Single mutations in a 63-residue minibinder against a phosphoribosyltransferase

The binder covers a mostly apolar surface of the target, with positive charges at its edges. Target residues W15, I18, V89, F90 and F103 form a greasy, aromatic area at one end. M105 and P106 lie in the middle, and Y107, I108 and I114 continue the apolar surface along strands at the other end. Target R92 and K116 supply the charge. The target is a phosphoribosyltransferase, or one domain of it, from a family of enzymes that transfer phosphoribosyl groups.

Every structure and every binding outcome below was computed from predicted interfaces; nothing has been measured.

Target sequence: MNWKIECDALFDPEWFTISQMIMEVSQPFREAHGVPRGGVKLGNLLKQYGTKKEEDPICIIDDVLTTGGSMIEYAETEFENENVIGWVVFARTQLPQWVDALFRMPYIDEEGRIVKMIGINS

Starting binder sequence: NSMADDFIMYGAVKSVFDAIEEKGEEYVDEEIREKLLELNEAVDNDDVERVKKLADEILRLLQ

Predicted starting complex, target first:
């Protein structure tokens, strides 16, 4: 058993801070589930805040959204017919309607237009 | 790639686009536009050092 890996997870204050930023603004969710593999650590931290109420949505978590494909596939595969919400820490592109991001990266598109997407802390 | 790297890239990129907003988009010439496209690529590749370097170069050109 690798105690160093387990200790690193316990002493990762940046991830704890990220989880608190999400909980400060998120609607209630029934259960939190991280998309493998990038979303698992944050998903595990958010599990304790699940309401367990059937009327609350499932929260799907990833660390970085590039296309959103992983989150969409995960929702469709694991939570078909469930009401879902999503959280990512960083978004590098347009978010699906059901996903929020803490930080959104501005960029320039192929046409030379500046794209600034407003996130919670952008 | 660690979360610290993501924050570093976010900060660098945000500084560039904040400077452009403050200065005005008319100051984005072809040289700066080409560097912004390279910045996109550096972010896509998680190339933190190149992101920092490109951000500094763009900020200098905007002065």

The starting binder is a pair of helices joined by a loop. In its model, helix 1 supplies most of the apolar side chains, including M3, F7, Y10, V13 and F17. Three of its acids pair with target bases: D6 with R92, and D18 and E21 with K116. Helix 2 adds L36 and L37 against I108, N40 with a side-chain hydrogen bond to the I108 backbone, and V43, whose own backbone hydrogen-bonds to R92. Past it, D46 forms a salt bridge with R92. This design was the first reference, and each mutant was compared with the reference of its moment.

1. The first mutant carried F17D, in the middle of helix 1. It was predicted to bind more weakly than the reference, which stayed in place. F17 had lain against target P106, Y107 and I114. D17 gave up all three and formed a salt bridge with K116 instead, while the binder shifted on the surface. M9, V13 and V16 picked up new apolar contacts, but E25 lost I114 and L36 lost I108. Probably a small charged side chain could not replace a large aromatic one on an apolar patch, even with a lysine nearby.

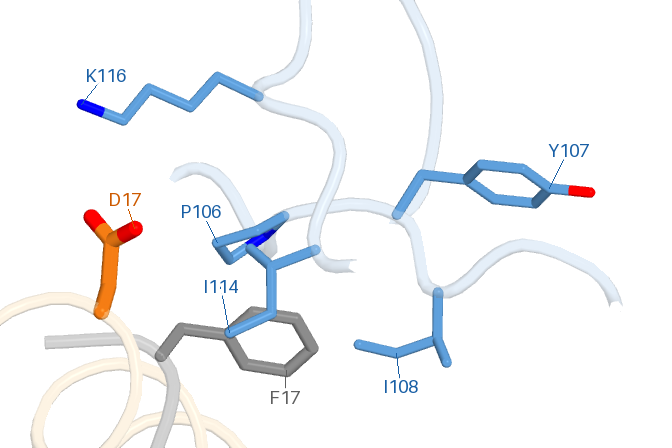
Close-up of F17D, with the old side chain in gray, the new one in orange and target residues P106, Y107, I108, I114 and K116 in blue. These views use one predicted model apiece and draw its polar contacts as dashes; the text follows the consensus of the predictions, so the two can differ.

2. The next mutant was F17I, at the same helix 1 position. The mutation was computed to be strongly unfavorable, and the reference was kept. The phenylalanine had touched P106, Y107 and I114 of the target. With isoleucine, the prediction did not settle on a binding arrangement it could trust, so there are no new contacts to compare. Isoleucine is also apolar, but it is smaller and has no aromatic ring, which may be what this patch missed.

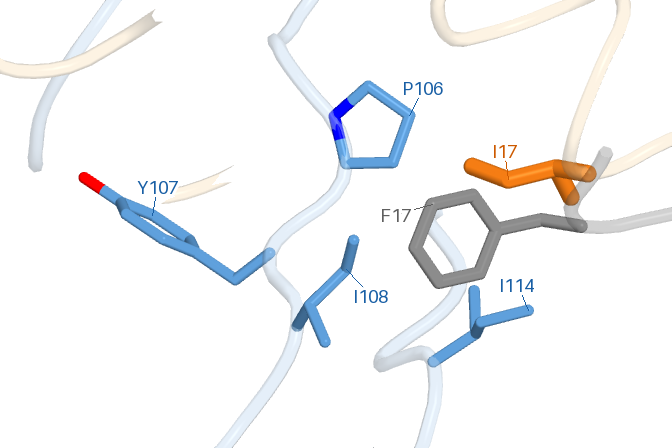
Close-up of F17I, with target residues P106, Y107, I108 and I114.

3. F17L tried leucine in the same place. It was predicted to be very harmful, so the reference did not change. Again the starting point was an aromatic ring against P106, Y107 and I114, and again the model of the mutant was too uncertain to read contacts from. Leucine is as greasy as the position seems to want, so greasiness alone was apparently not enough; the lost size and aromaticity are the likelier cause.

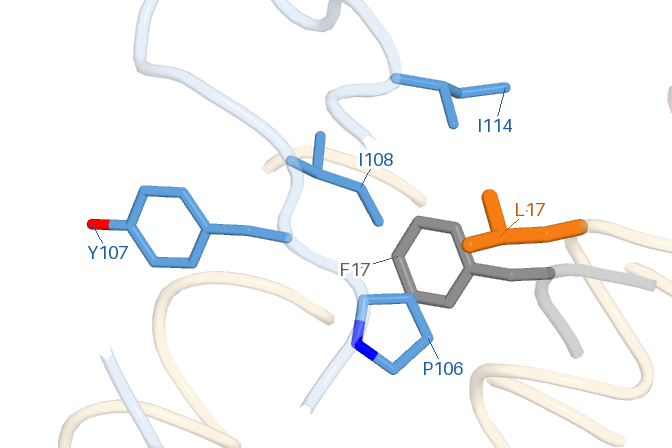
Close-up of F17L, with target residues P106, Y107, I108 and I114.

4. M3W changed a residue near the start of helix 1. The modelled interaction got weaker, and the reference stood. M3 had touched W15, V89 and F90 of the target, and W3 touched the same three. Elsewhere, I20 gained I114 while F7 lost I18. Since the direct contacts were the same, they do not explain the drop; one possibility is that the bulkier tryptophan fitted less comfortably among its neighbors.

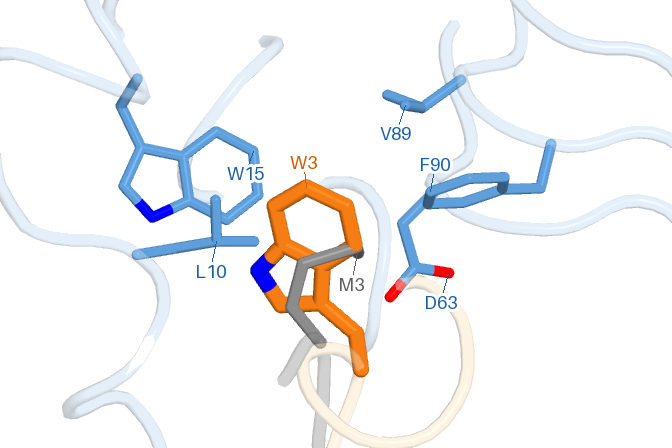
Close-up of M3W, with the old binder laid onto the new pose and target residues L10, W15, D63, V89 and F90.

5. K14V replaced a lysine on helix 1 with valine. This mutant was predicted to bind more tightly, and it became the new reference. K14 had only grazed P106 and S122 of the target, and V14 still made no more than a light contact with P106. Contacts this slight explain little of the gain. An apolar side chain is, however, a more natural neighbor for a proline than a charged one, and that may have contributed.

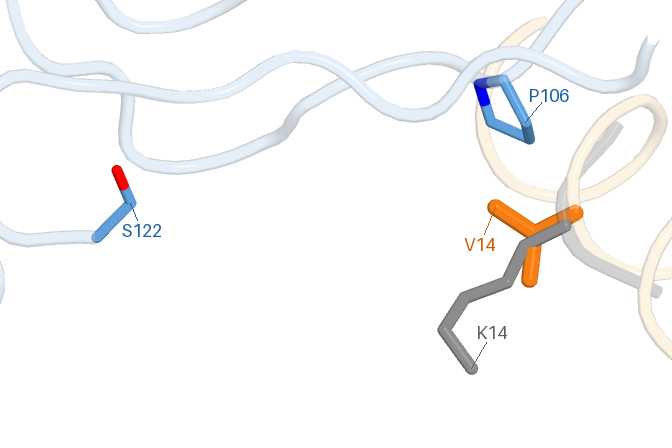
Close-up of K14V, with target residues P106 and S122.

6. D46G, made on the reference that now carried V14, altered the loop after helix 2. The mutation was predicted to diminish binding severely, and the reference was retained. D46 had formed a salt bridge with target R92. Glycine has no side chain to offer, and G46 made no lasting contact with the target. The backbone hydrogen bond from V43 to R92 disappeared as well, as did the contact between V13 and M105. The likeliest reason is that R92 lost a polar partner.

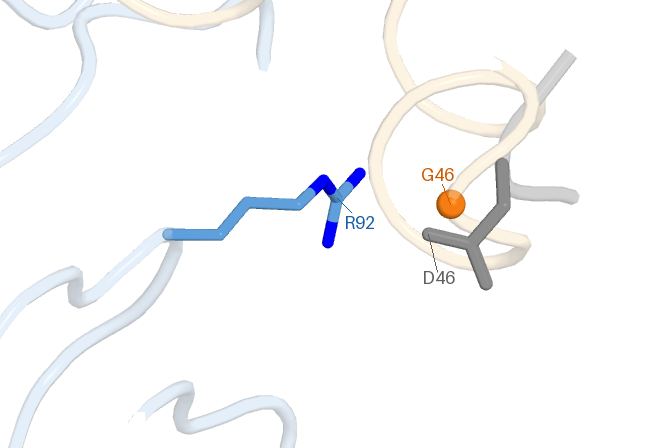
Close-up of D46G, with target residue R92.

7. F17M returned to the middle of helix 1. It was computed to be highly unfavorable, leaving the reference as it was. Of the three target residues that F17 had touched, M17 kept I114 and lost P106 and Y107. The binder also moved: Y10 gained P106, V13 gained I108 and R33 gained E110, while E25 lost I114, L37 lost I108 and V43 lost its apolar contact with R92. Methionine is long and greasy but not aromatic, so the missing ring is again a reasonable suspect.

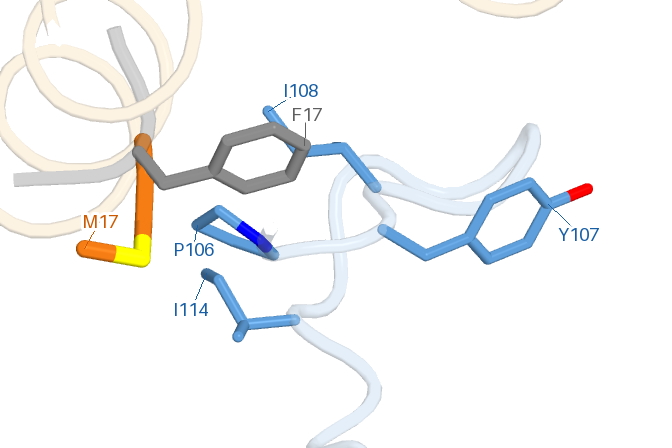
Close-up of F17M, with target residues P106, Y107, I108 and I114.

8. M9W placed a tryptophan on helix 1. The modelled interaction became far weaker, and the mutant was not carried forward. M9 had made only slight contact with target R92 and M105, whereas W9 lay firmly against M105. That gain came with a shift of the whole binder. M3 reached I18, and F7 reached W15 and D63, but F7 lost F103, and D6 lost both F90 and its salt bridge with R92. The large side chain probably needed more room than the original arrangement allowed.

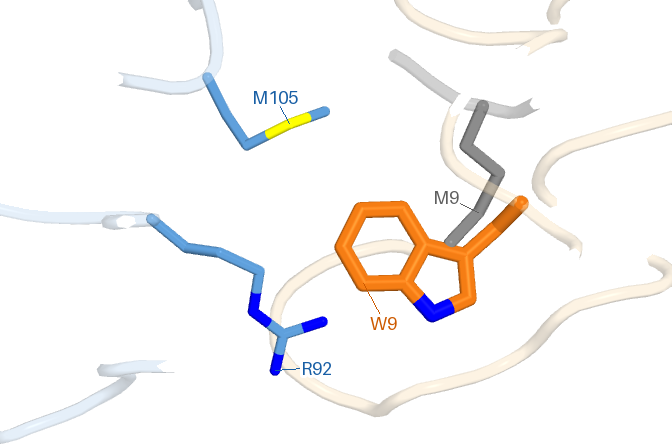
Close-up of M9W, with target residues R92 and M105.

9. L36A shortened a leucine on helix 2. It was predicted to be very harmful, and the reference remained. Both L36 and A36 touched I108 of the target, and F17 even gained a contact with that same isoleucine. The list of contacts therefore looks no poorer than before. What it does not show is how much surface each contact covers: alanine is much smaller than leucine, and probably buried less of I108.

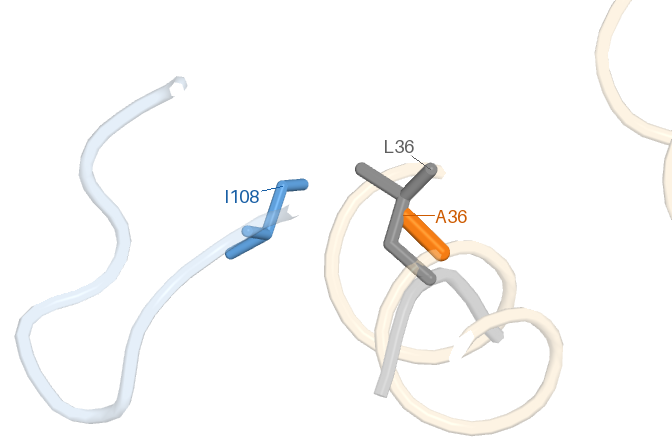
Close-up of L36A, with target residue I108.

10. D6E lengthened an acidic side chain on helix 1 by one carbon. The mutation was predicted to boost binding, and the mutant became the reference, now with E6 and V14. D6 had touched F90 and formed a salt bridge with R92 of the target. E6 kept both and added a contact with V64, while M3 gained D63. The longer side chain seems to have extended the reach of this position without giving up its charge pairing.

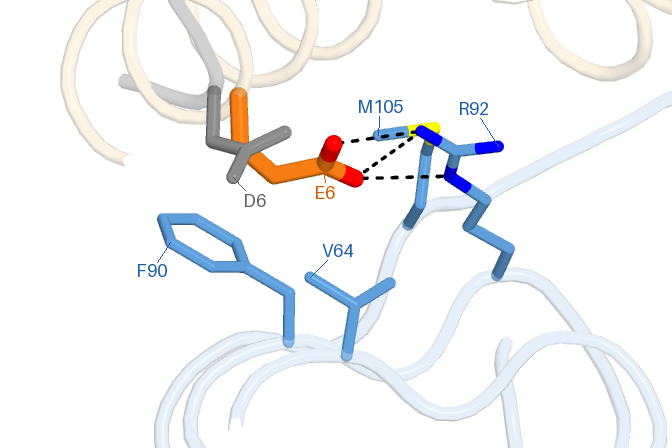
Close-up of D6E, with target residues V64, F90, R92 and M105.

11. F17D was tried again, this time on the reference with E6 and V14. Here it was predicted to bind much more weakly, and the reference held. D17 kept I114 and gained a salt bridge with K116, but lost P106 and Y107. The binder shifted too. M3, M9 and V16 found new apolar contacts, yet E25 lost I114, N40 lost its hydrogen bond to the I108 backbone and V43 lost its backbone hydrogen bond to R92. As before, the acid appears to be a poor stand-in for a large aromatic side chain.

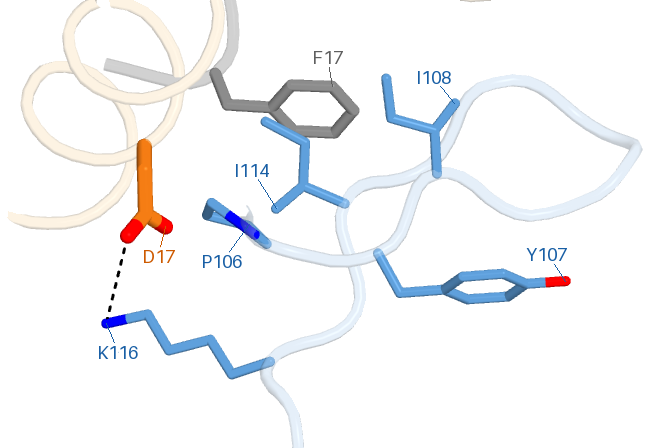
Close-up of F17D on the later reference, with target residues P106, Y107, I108, I114 and K116.

12. F17L was also repeated on this reference. It was again computed to be strongly unfavorable, and nothing was carried forward. This time the model could be read. L17 touched P106 and I114, as F17 had, and exchanged Y107 for I108. M3 gained V89, while E25 lost I114 and L37 lost I108. Leucine thus stayed on the apolar patch and still fell well short, which fits the idea that the position needs the size and aromatic character of phenylalanine.

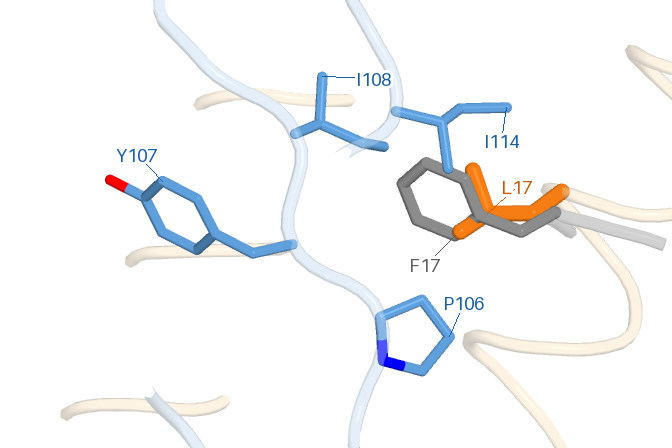
Close-up of F17L on the later reference, with target residues P106, Y107, I108 and I114.

13. N40W exchanged a polar residue of helix 2 for tryptophan. The mutant was predicted to bind far more weakly, and the reference was kept. The side chain of N40 had hydrogen-bonded to the backbone of target I108. W40 lost that bond and lay against R92, M105 and Y107 instead. More contact did not bring a better result, perhaps because a backbone polar group on the target was left without its partner.

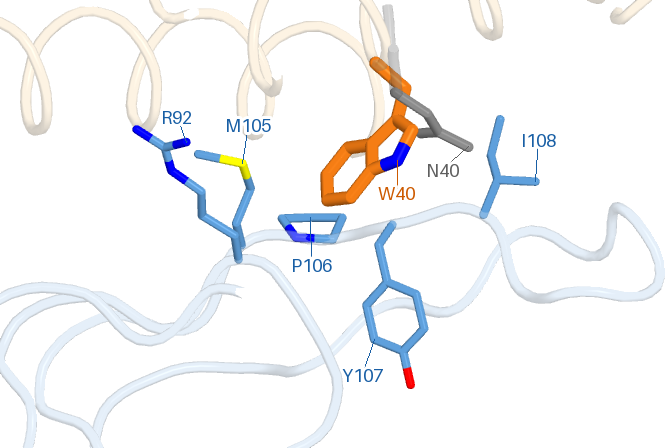
Close-up of N40W, with target residues R92, M105, P106, Y107 and I108.

14. F7Y added a hydroxyl to an aromatic residue of helix 1. It was predicted to be harmless, with binding about the same, so the reference did not change. F7 had touched F90 and F103 of the target; Y7 kept F90 and lost F103. Tyrosine preserves the aromatic ring, which may be why so little changed.

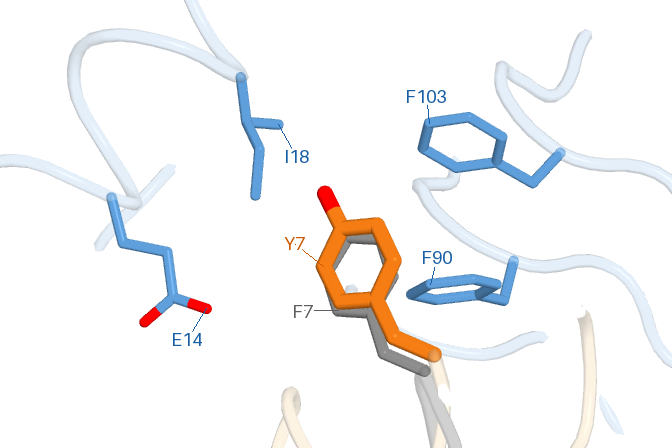
Close-up of F7Y, with target residues E14, I18, F90 and F103.

15. D46N, in the loop after helix 2, removed a charge but kept a polar side chain. The modelled interaction was essentially unchanged, and the reference stayed. The salt bridge from D46 to target R92 gave way to a hydrogen bond from N46 to the same arginine. A polar partner for R92 seems to be sufficient at this position, with or without a full charge.

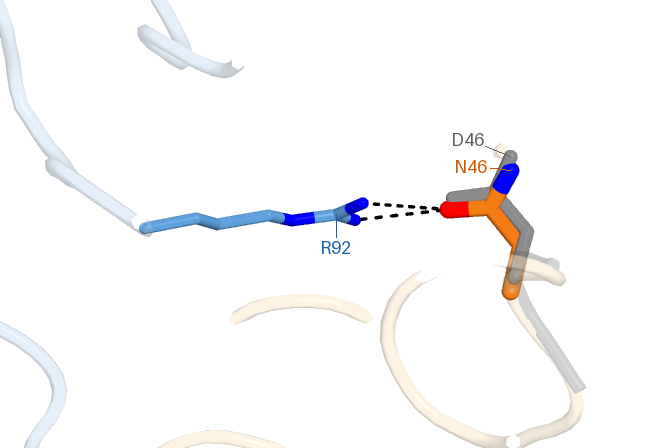
Close-up of D46N, with target residue R92.

16. L37Y put a tyrosine on helix 2. The mutation was computed to be favorable, and the reference now carried E6, V14 and Y37. L37 had touched I108 of the target. Y37 kept that contact and added side-chain hydrogen bonds to the backbone of D109 and G112. Tyrosine is both aromatic and polar, so it could plausibly serve the apolar isoleucine and the exposed strand backbone together.

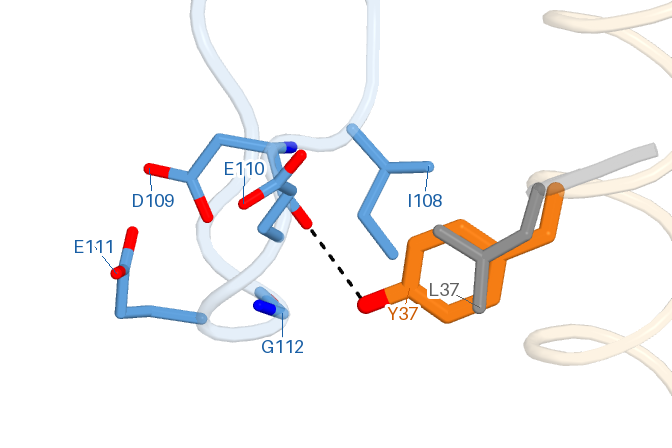
Close-up of L37Y, with target residues I108, D109, E110, E111 and G112.

17. E25Y changed a residue in the loop between the helices. The mutant was predicted to bind more weakly, and the reference was retained. Both E25 and Y25 touched I114 of the target, and no other contact was recorded as changing. The contacts give no explanation for this result.

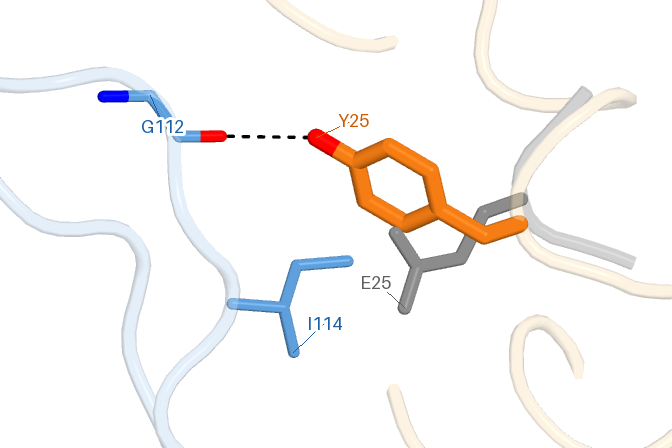
Close-up of E25Y, with target residues G112 and I114.

18. E6M took the acid away from helix 1 position 6. It was predicted to be severely harmful, so the reference stood. E6 had touched V64 and F90 and formed a salt bridge with R92 of the target. M6 still touched all three residues, but could no longer pair its charge with the arginine. The backbone of D44 gained a hydrogen bond to R92, which evidently did not make up the difference. Loss of the negative charge is the simplest explanation.

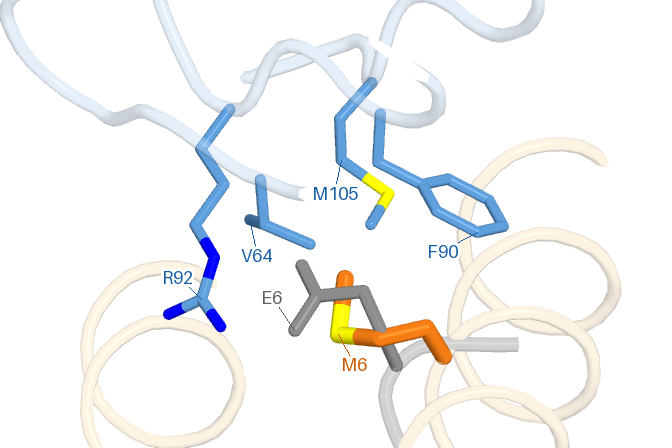
Close-up of E6M, with target residues V64, F90, R92 and M105.

19. V43W enlarged a small apolar residue on helix 2. The modelled interaction was much weaker, and the reference was left unchanged. V43 had touched R92 and M105 of the target, and its backbone had hydrogen-bonded to R92. W43 kept M105 and gained P106, but lost both links to R92, while F7 gained I18. The tryptophan was probably too bulky to sit here without disturbing the backbone's approach to the arginine.

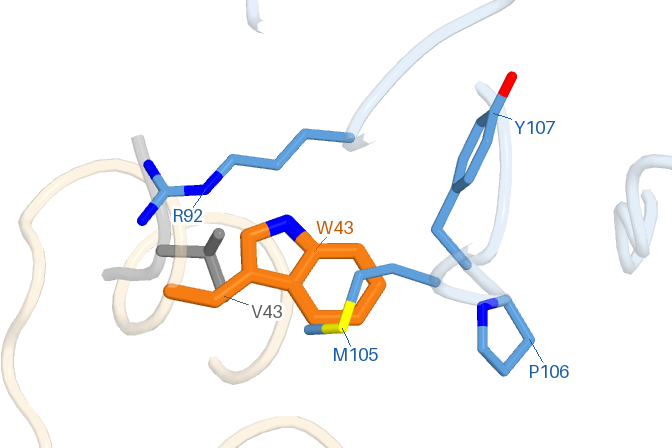
Close-up of V43W, with target residues R92, M105, P106 and Y107.

The best design overall was the mutant from paragraph 16, which combines D6E, K14V and L37Y. It was predicted to bind far more tightly than the starting binder, and its modelled interface was a confident one.

Final binder sequence: NSMADEFIMYGAVVSVFDAIEEKGEEYVDEEIREKLYELNEAVDNDDVERVKKLADEILRLLQ

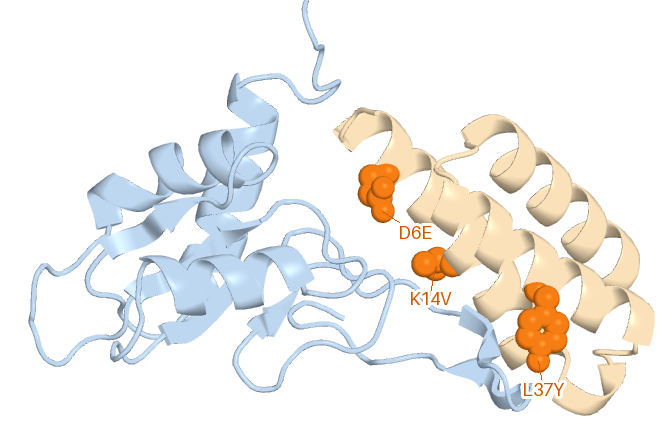
The whole final complex, with the target in pale blue, the binder in pale orange and the side chains that differ from the start as orange spheres.

For this target, the predictions favor a binder that covers the apolar surface with well-sized side chains and meets the charges and exposed backbone at its edges. Position 17 of the binder was the most demanding: against P106, Y107 and I114 it favored phenylalanine, and aspartate, isoleucine, leucine and methionine were all predicted to be worse. Position 7, facing F90, accepted either phenylalanine or tyrosine. Position 36 favored leucine over alanine against I108, and position 14 favored valine over lysine beside P106, though the reason there is less clear.

Target R92 wants polar company. Position 6 favored an acid, glutamate more than aspartate, and methionine did badly. Position 46 did equally well with aspartate or asparagine but poorly with glycine. The exposed backbone of the target's strands also rewards attention: asparagine at position 40 bonds to I108, and tyrosine at position 37 adds bonds to D109 and G112 while still covering I108. D18 and E21 pair with K116 in the final model, but neither was varied, so their importance remains untested.

The main thing to avoid is adding bulk for its own sake. Tryptophan was predicted to weaken binding at all four positions where it was tried, 3, 9, 40 and 43, even where it kept or gained contacts. Tyrosine at position 25 was also unfavorable, for reasons the contacts do not show. The broader lesson is that the number of contacts was a poor guide: the predictions favored side chains that suited their surroundings in size and polarity and left the rest of the interface undisturbed.